The target is the divalent-cation tolerance protein CutA from Alphaproteobacteria.

Target sequence: MNEKLKFFYTTCQNLTEARKLSEVLVKKKIAVCINIIKNIESLYLEKGKIHRSLEVGLIIKTFENKKRIEKSINYYHSYEIPFIAEIKIGDVGKKYLDWAKVSIK

Starting binder sequence: DDPELLRRVLLRDGDDEIRILVYREDEGYFVKVIIAGSPRDSFAFFLPEKYSAREGVELAEAEYRRRKN

Backbone model:
Amino acid sequence: MNEKLKFFYTTCQNLTEARKLSEVLVKKKIAVCINIIKNIESLYLEKGKIHRSLEVGLIIKTFENKKRIEKSINYYHSYEIPFIAEIKIGDVGKKYLDWAKVSIK
Amino acid sequence: DDPELLRRVLLRDGDDEIRILVYREDEGYFVKVIIAGSPRDSFAFFLPEKYSAREGVELAEAEYRRRKN
């Protein structure tokens, strides 16, 4: 195994869409595990006004290279232009890493 | 490996511009409904292989209209 475990973050409009995206990525073994974080409030400016929305966050744990994982997330995402970013992480505990490597076989 | 796009349909519904995309999947199809200017209203779903790509478009439009009301 030559790949490092990576974290990617994205957000979905609701729990239903977050579950659909998560399930397909795990089922196809593109992702090892996904944490679904409910009740994210997103604030942004639109035409000079504060807008708020409720979203669901995903922390996607994967061995896929950056290009392939971003392409997969984009494809299965219900947003046309989803936010997708790698979260750089340090060393992962050996027991978890060993489990994760076996889980995607 | 790029997903195989089977159908791309553009619809207008009042001020809404909707794109329906039907992709081939191992177990059927993956359908995306993109509503221009309203990304939070966009959605996607899997469709079993017993359907056709054309039925994927029809079902996507029906669901869009159901949600619109």

Nothing here is measured in a laboratory: the structures and the effect of every mutation are computed predictions.

Under D2E/R40K, the predicted affinity of the binder rises. Both mutations lie in binder loops. E2 keeps the salt bridge that D2 makes with target K71. R40 hydrogen-bonds to and packs against target Y44 and S53, whereas K40 rests against target Q13. The lost hydrogen bonds make the gain hard to explain from contacts, and this step cannot apportion the credit. The double mutant becomes the reference.

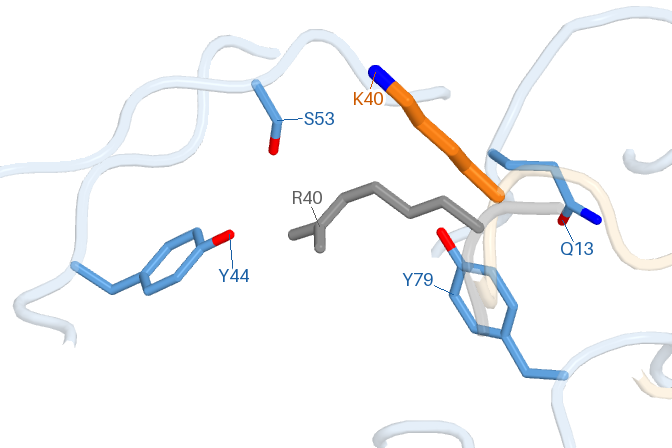
R40K is shown near target Q13, Y44, S53 and Y79, with the old side chain gray, the new one orange and target residues blue. Each close-up shows one of several predicted models, with close polar atoms joined by dashes; the text counts only contacts that most of the models share.

Introducing F30I/F43L is expected to lower binding sharply. In the reference, F30 on the binder's third strand packs against the helical target residues Y75 and Y76, while F43 on the fourth only grazes target E17 and S78. The variant has no reliable docked structure. Losing an aromatic face against two tyrosines is a plausible cause, though F43L may contribute.

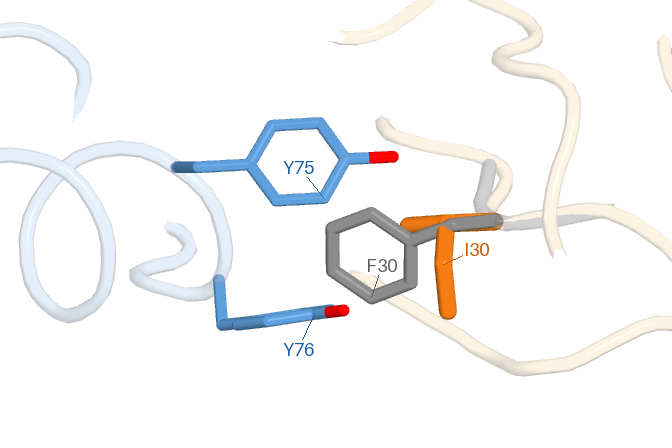
F30I is laid onto the earlier design's pose beside target Y75 and Y76.

As for Y23R/K40S, the binder ends up with far worse predicted binding. Y23, on its second strand, lies against target Y75, and K40 against target Q13. The variant cannot be placed with confidence. Arginine replaces a ring with a flexible charged chain, and serine has little of lysine's reach, so either could cost packing.

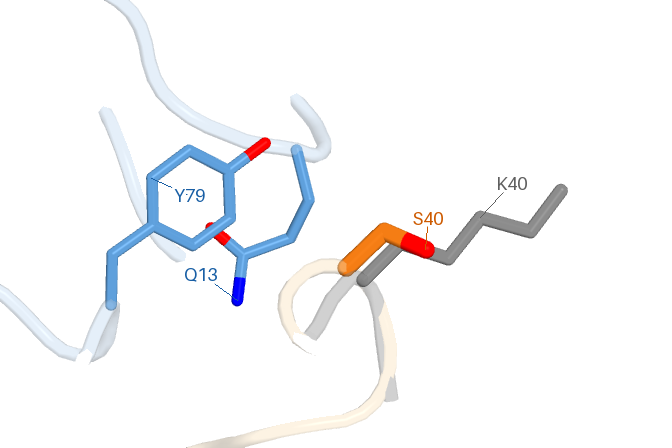
K40S is laid onto the earlier design's pose near target Q13 and Y79.

The E25K/F45V variant is predicted to engage the target much less strongly than the reference. The binder's loop residue E25 forms a salt bridge with target K28 and hydrogen bonds with target Y75 and Y76, and also packs against Y76. F45, on the fourth strand, merely brushes target K20. No dependable pose emerges, but a positive charge facing K28 is the likelier liability.

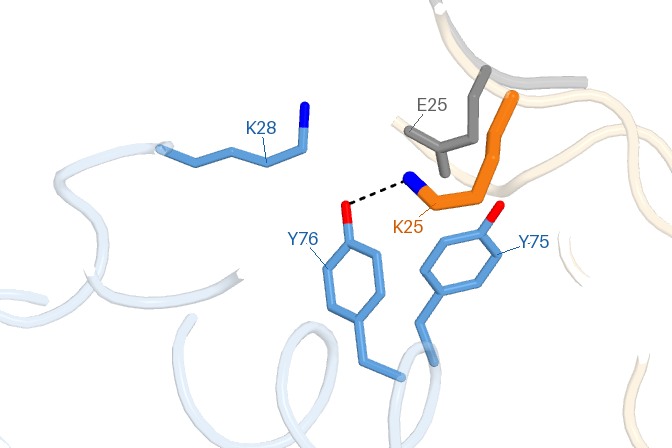
E25K is shown with target K28, Y75 and Y76.

Under S42Q, the computed affinity falls steeply. S42 sits in a binder loop and hydrogen-bonds to target Q13 through the backbone, a bond glutamine could in principle retain. Yet the variant has no well-defined binding position. The old contact does not explain this, although the site may lack room for a larger side chain.

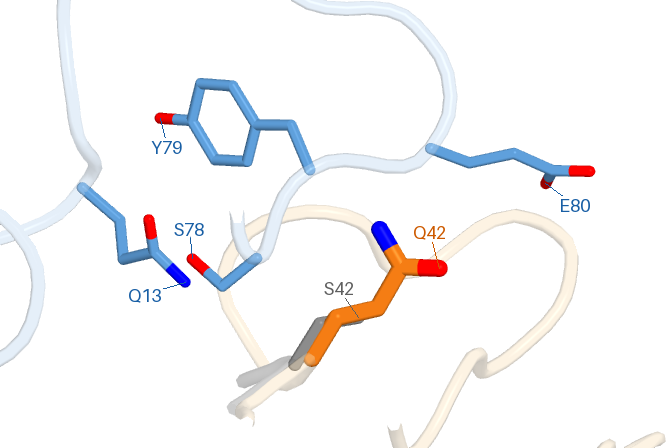
S42Q is shown among target Q13, S78, Y79 and E80.

Introducing K40R is predicted to lower binding. K40 packs against target Q13, while the restored arginine only skims target Q13, S53, L54 and Y79, without its original hydrogen bonds. Because E2 stays in place, this reversal isolates position 40 and supports lysine's part in the first gain. The charge is the same, so the slimmer tip of lysine may simply fit better.

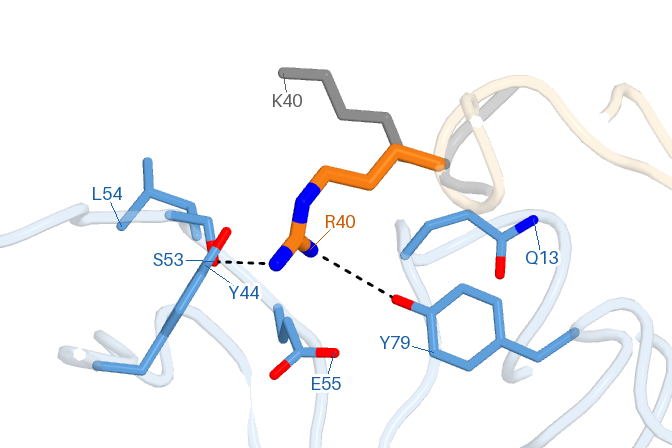
K40R is shown near target Q13, Y44, S53, L54, E55 and Y79.

As for F30M/F46L, the binder is expected to bind worse. M30 preserves the packing of F30 against target Y75 and Y76. On the neighboring strand, F46 packs against target V24 and Y76, but L46 leaves Y76 and scarcely reaches V24. The contacts point toward position 46, without clearing F30M. This surface seems to suit broad aromatic rings better than aliphatic chains.

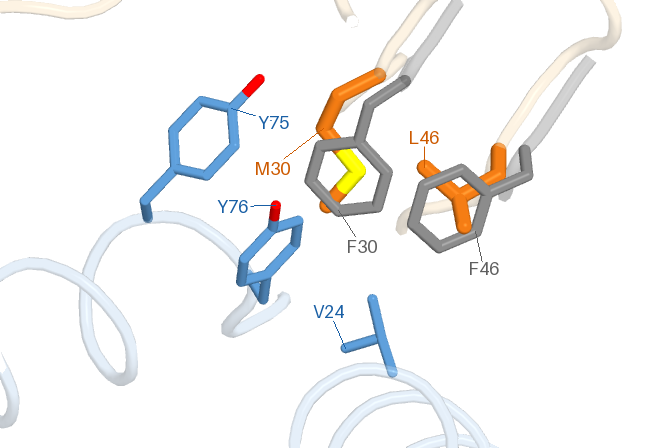
F30M and F46L are shown against target V24, Y75 and Y76.

The S42T/A44S variant engages the target far less strongly than the reference in the prediction. Besides the backbone bond from S42 to target Q13, the reference has A44, on the fourth strand, making backbone hydrogen bonds with target E17 and K20 and packing against target S78. The variant's placement is uncertain. Threonine may crowd position 42, as glutamine may have, or a hydroxyl may be unwelcome at position 44.

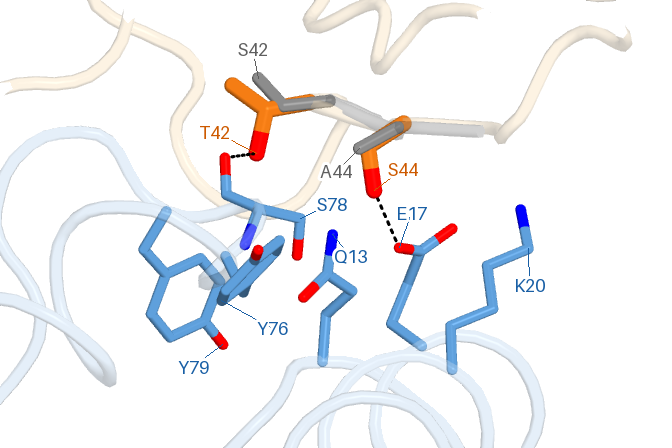
S42T and A44S are shown with target Q13, E17, K20, Y76, S78 and Y79.

Under I34L/A36P, the modelled affinity moves upward. L34, on the binder's third strand, packs against target E80 as I34 does. In the adjoining loop, A36 has no consistent target contact and P36 just reaches E80. Elsewhere, binder K40 gains packing against target S53, and binder P39 loses it against target Y79. Proline may stiffen the loop, or leucine may fit better, but neither effect is isolated. Both mutations join the reference.

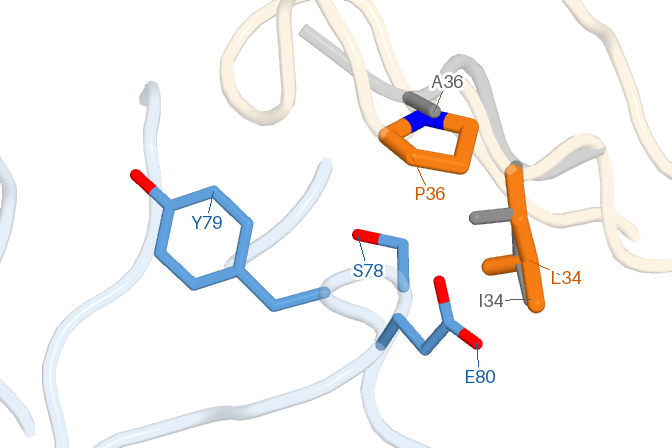
I34L and A36P are shown beside target S78, Y79 and E80.

Introducing E25M/K40M is expected to weaken binding greatly. It removes two binder charges: E25, which pairs with target K28 and hydrogen-bonds to target Y75 and Y76, and K40, which lies against target Q13 and S53. No trustworthy complex results. Methionine offers comparable length but cannot form a salt bridge, which suggests that length alone is insufficient at one or both sites.

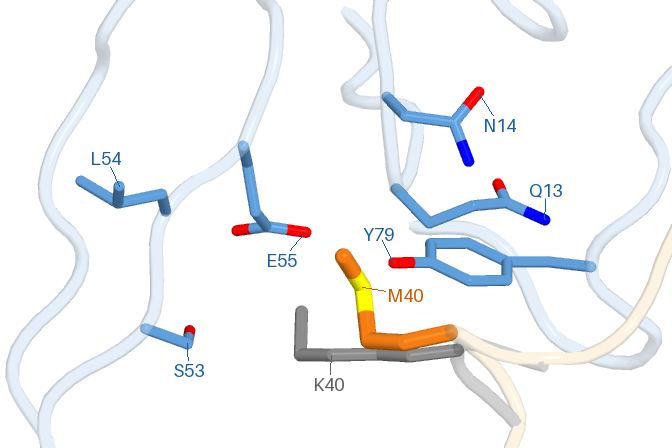
K40M is laid onto the earlier design's pose near target Q13, S53, L54 and Y79.

As for L34N/P36R, the binder ends up with about the same predicted binding. N34 keeps the packing of L34 against target E80 and adds a hydrogen bond to the backbone of target S78. R36 turns proline's faint touch into a salt bridge with E80, and binder R19 gains packing there too. The new bonds may only repay the cost of shedding water and loosening the loop. The reference keeps L34 and P36.

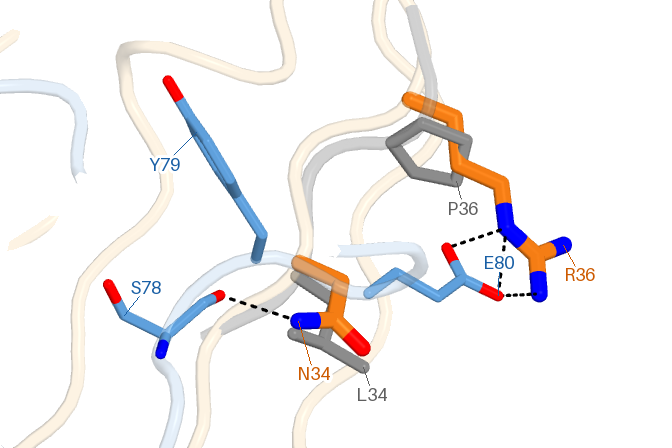
L34N and P36R are shown beside target S78, Y79 and E80.

The K32R/L34I variant is computed to engage the target far more weakly than the reference. From the binder's third strand, K32 hydrogen-bonds to the backbone of target N74, Y75 and H77, while L34 packs against target E80. The variant finds no convincing pose. Isoleucine served at position 34 earlier, albeit without P36, so suspicion falls on K32R. A compact ammonium group can sit among carbonyls at a helix end where a flat guanidinium group may not fit.

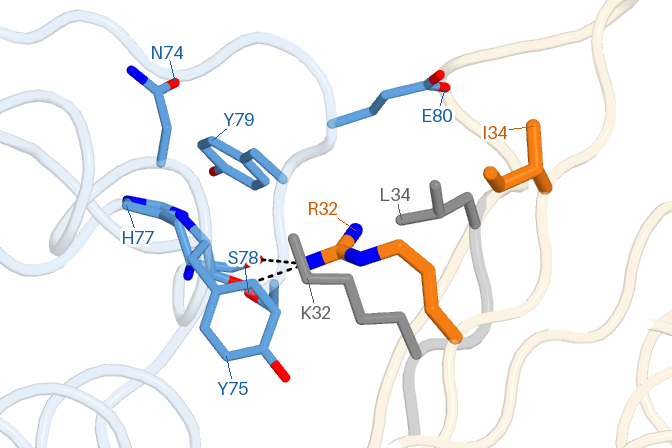
K32R and L34I are shown with target N74, Y75, H77, S78 and E80.

Under A44V, the predicted affinity increases. V44 retains alanine's backbone hydrogen bonds with target E17 and K20 and its packing against target S78, and now also packs against K20. Binder K40 loses its packing against target S53. Valine suits a strand and probably fills space beside the hydrocarbon stem of K20, so added size alone is unlikely to have been serine's problem here. V44 is carried forward in the reference.

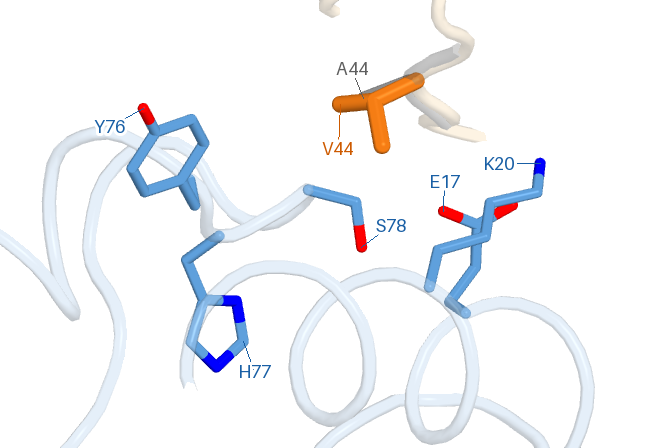
A44V is shown among target E17, K20, Y76, H77 and S78.

Introducing P3L/R19K is predicted to reduce binding. L3 lies against target Y75 just as the loop residue P3 does. On the second strand, K19 keeps the salt bridge of R19 with target E80 and adds packing, while binder K40 loses its packing against target Y79. These small shifts give no clear explanation, though proline's rigidity or arginine's two-pronged grip on a carboxylate could matter.

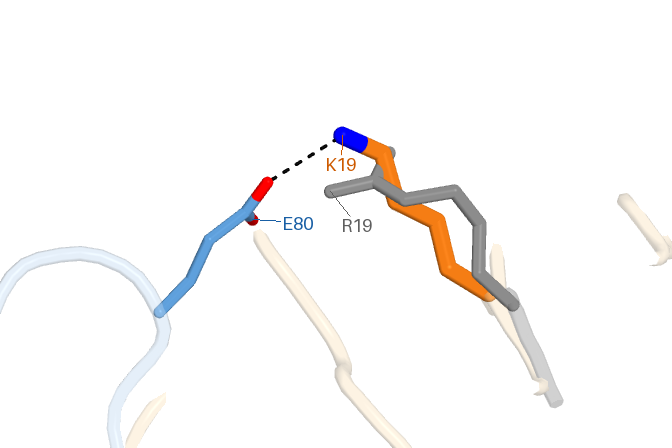
R19K is shown with target E80.

As for D26F, the binder ends up with weaker modelled binding. D26, next to E25 in the same binder loop, forms a salt bridge with target K28, whereas F26 makes no lasting target contact. The loss probably reflects giving up a charge pair for a ring with nothing to rest on.

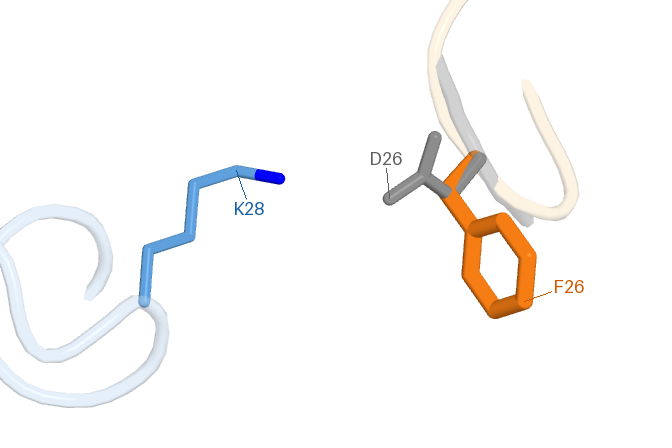
D26F is shown near target K28.

The E25S variant is expected to engage the target much less strongly than the reference. The salt bridge from E25 to target K28, its hydrogen bonds to target Y75 and Y76 and its packing against Y76 all vanish, leaving S25 in marginal contact with K28. Binder P3 gains packing against Y76, but binder K40 loses it against target Y79, and V44 against target K20. This single mutation isolates the importance of E25, and suggests that its charge and reach were also missed with lysine and methionine.

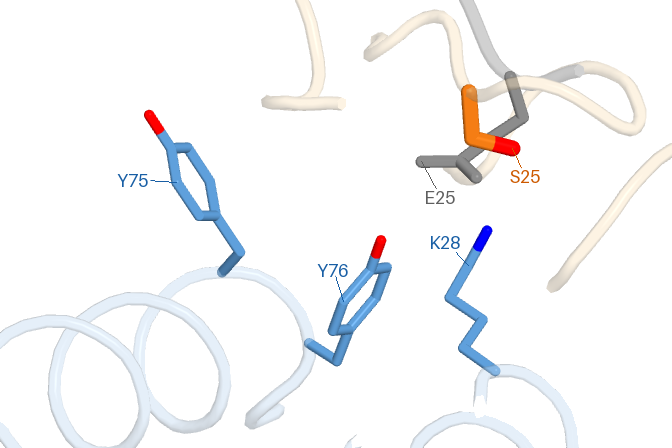
E25S is shown with target K28, Y75 and Y76.

The best design overall is D2E/I34L/A36P/R40K/A44V. It is predicted to bind far better than the starting binder, and its interface is modelled with confidence.

Final binder sequence: DEPELLRRVLLRDGDDEIRILVYREDEGYFVKVLIPGSPKDSFVFFLPEKYSAREGVELAEAEYRRRKN

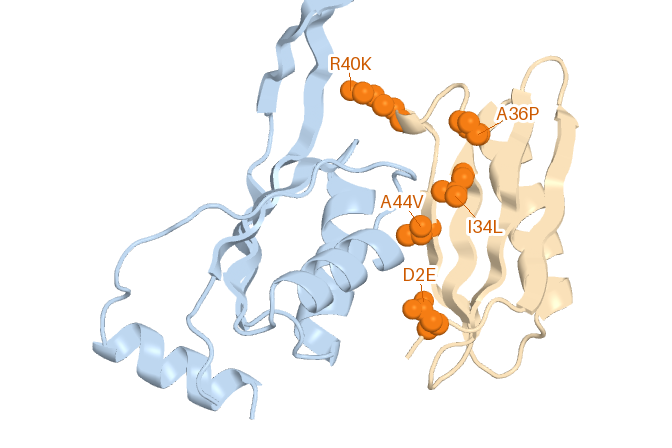
The whole final complex is shown with the target pale blue, the binder pale orange and the side chains that differ from the start as orange spheres.

For this target, the predictions favor a binder that surrounds Y75 and Y76 with rings and meets the nearby charges with their opposites. Binder P3, Y23, F30 and F46 cover those tyrosines, with F46 also reaching target V24, although their individual contributions are never isolated. Glutamate at binder position 25 ties the tyrosines to target K28, supported by aspartate at 26. Binder E2 pairs with target K71, R19 with target E80, and K32 meets the target backbone at N74, Y75 and H77.

Along the rest of the interface, the predictions favor close fit: lysine over arginine at binder position 40, a small serine at 42 near target Q13, and valine at 44 against target K20 and S78. Binder positions 34 and 36 accept either leucine with proline or asparagine with arginine, so extra polar bonds there bring no evident advantage. The changes to avoid are removing the acids at 25 and 26 and enlarging position 42. On the less direct evidence of paired mutations, so are replacing the interface aromatics and putting arginine at 32.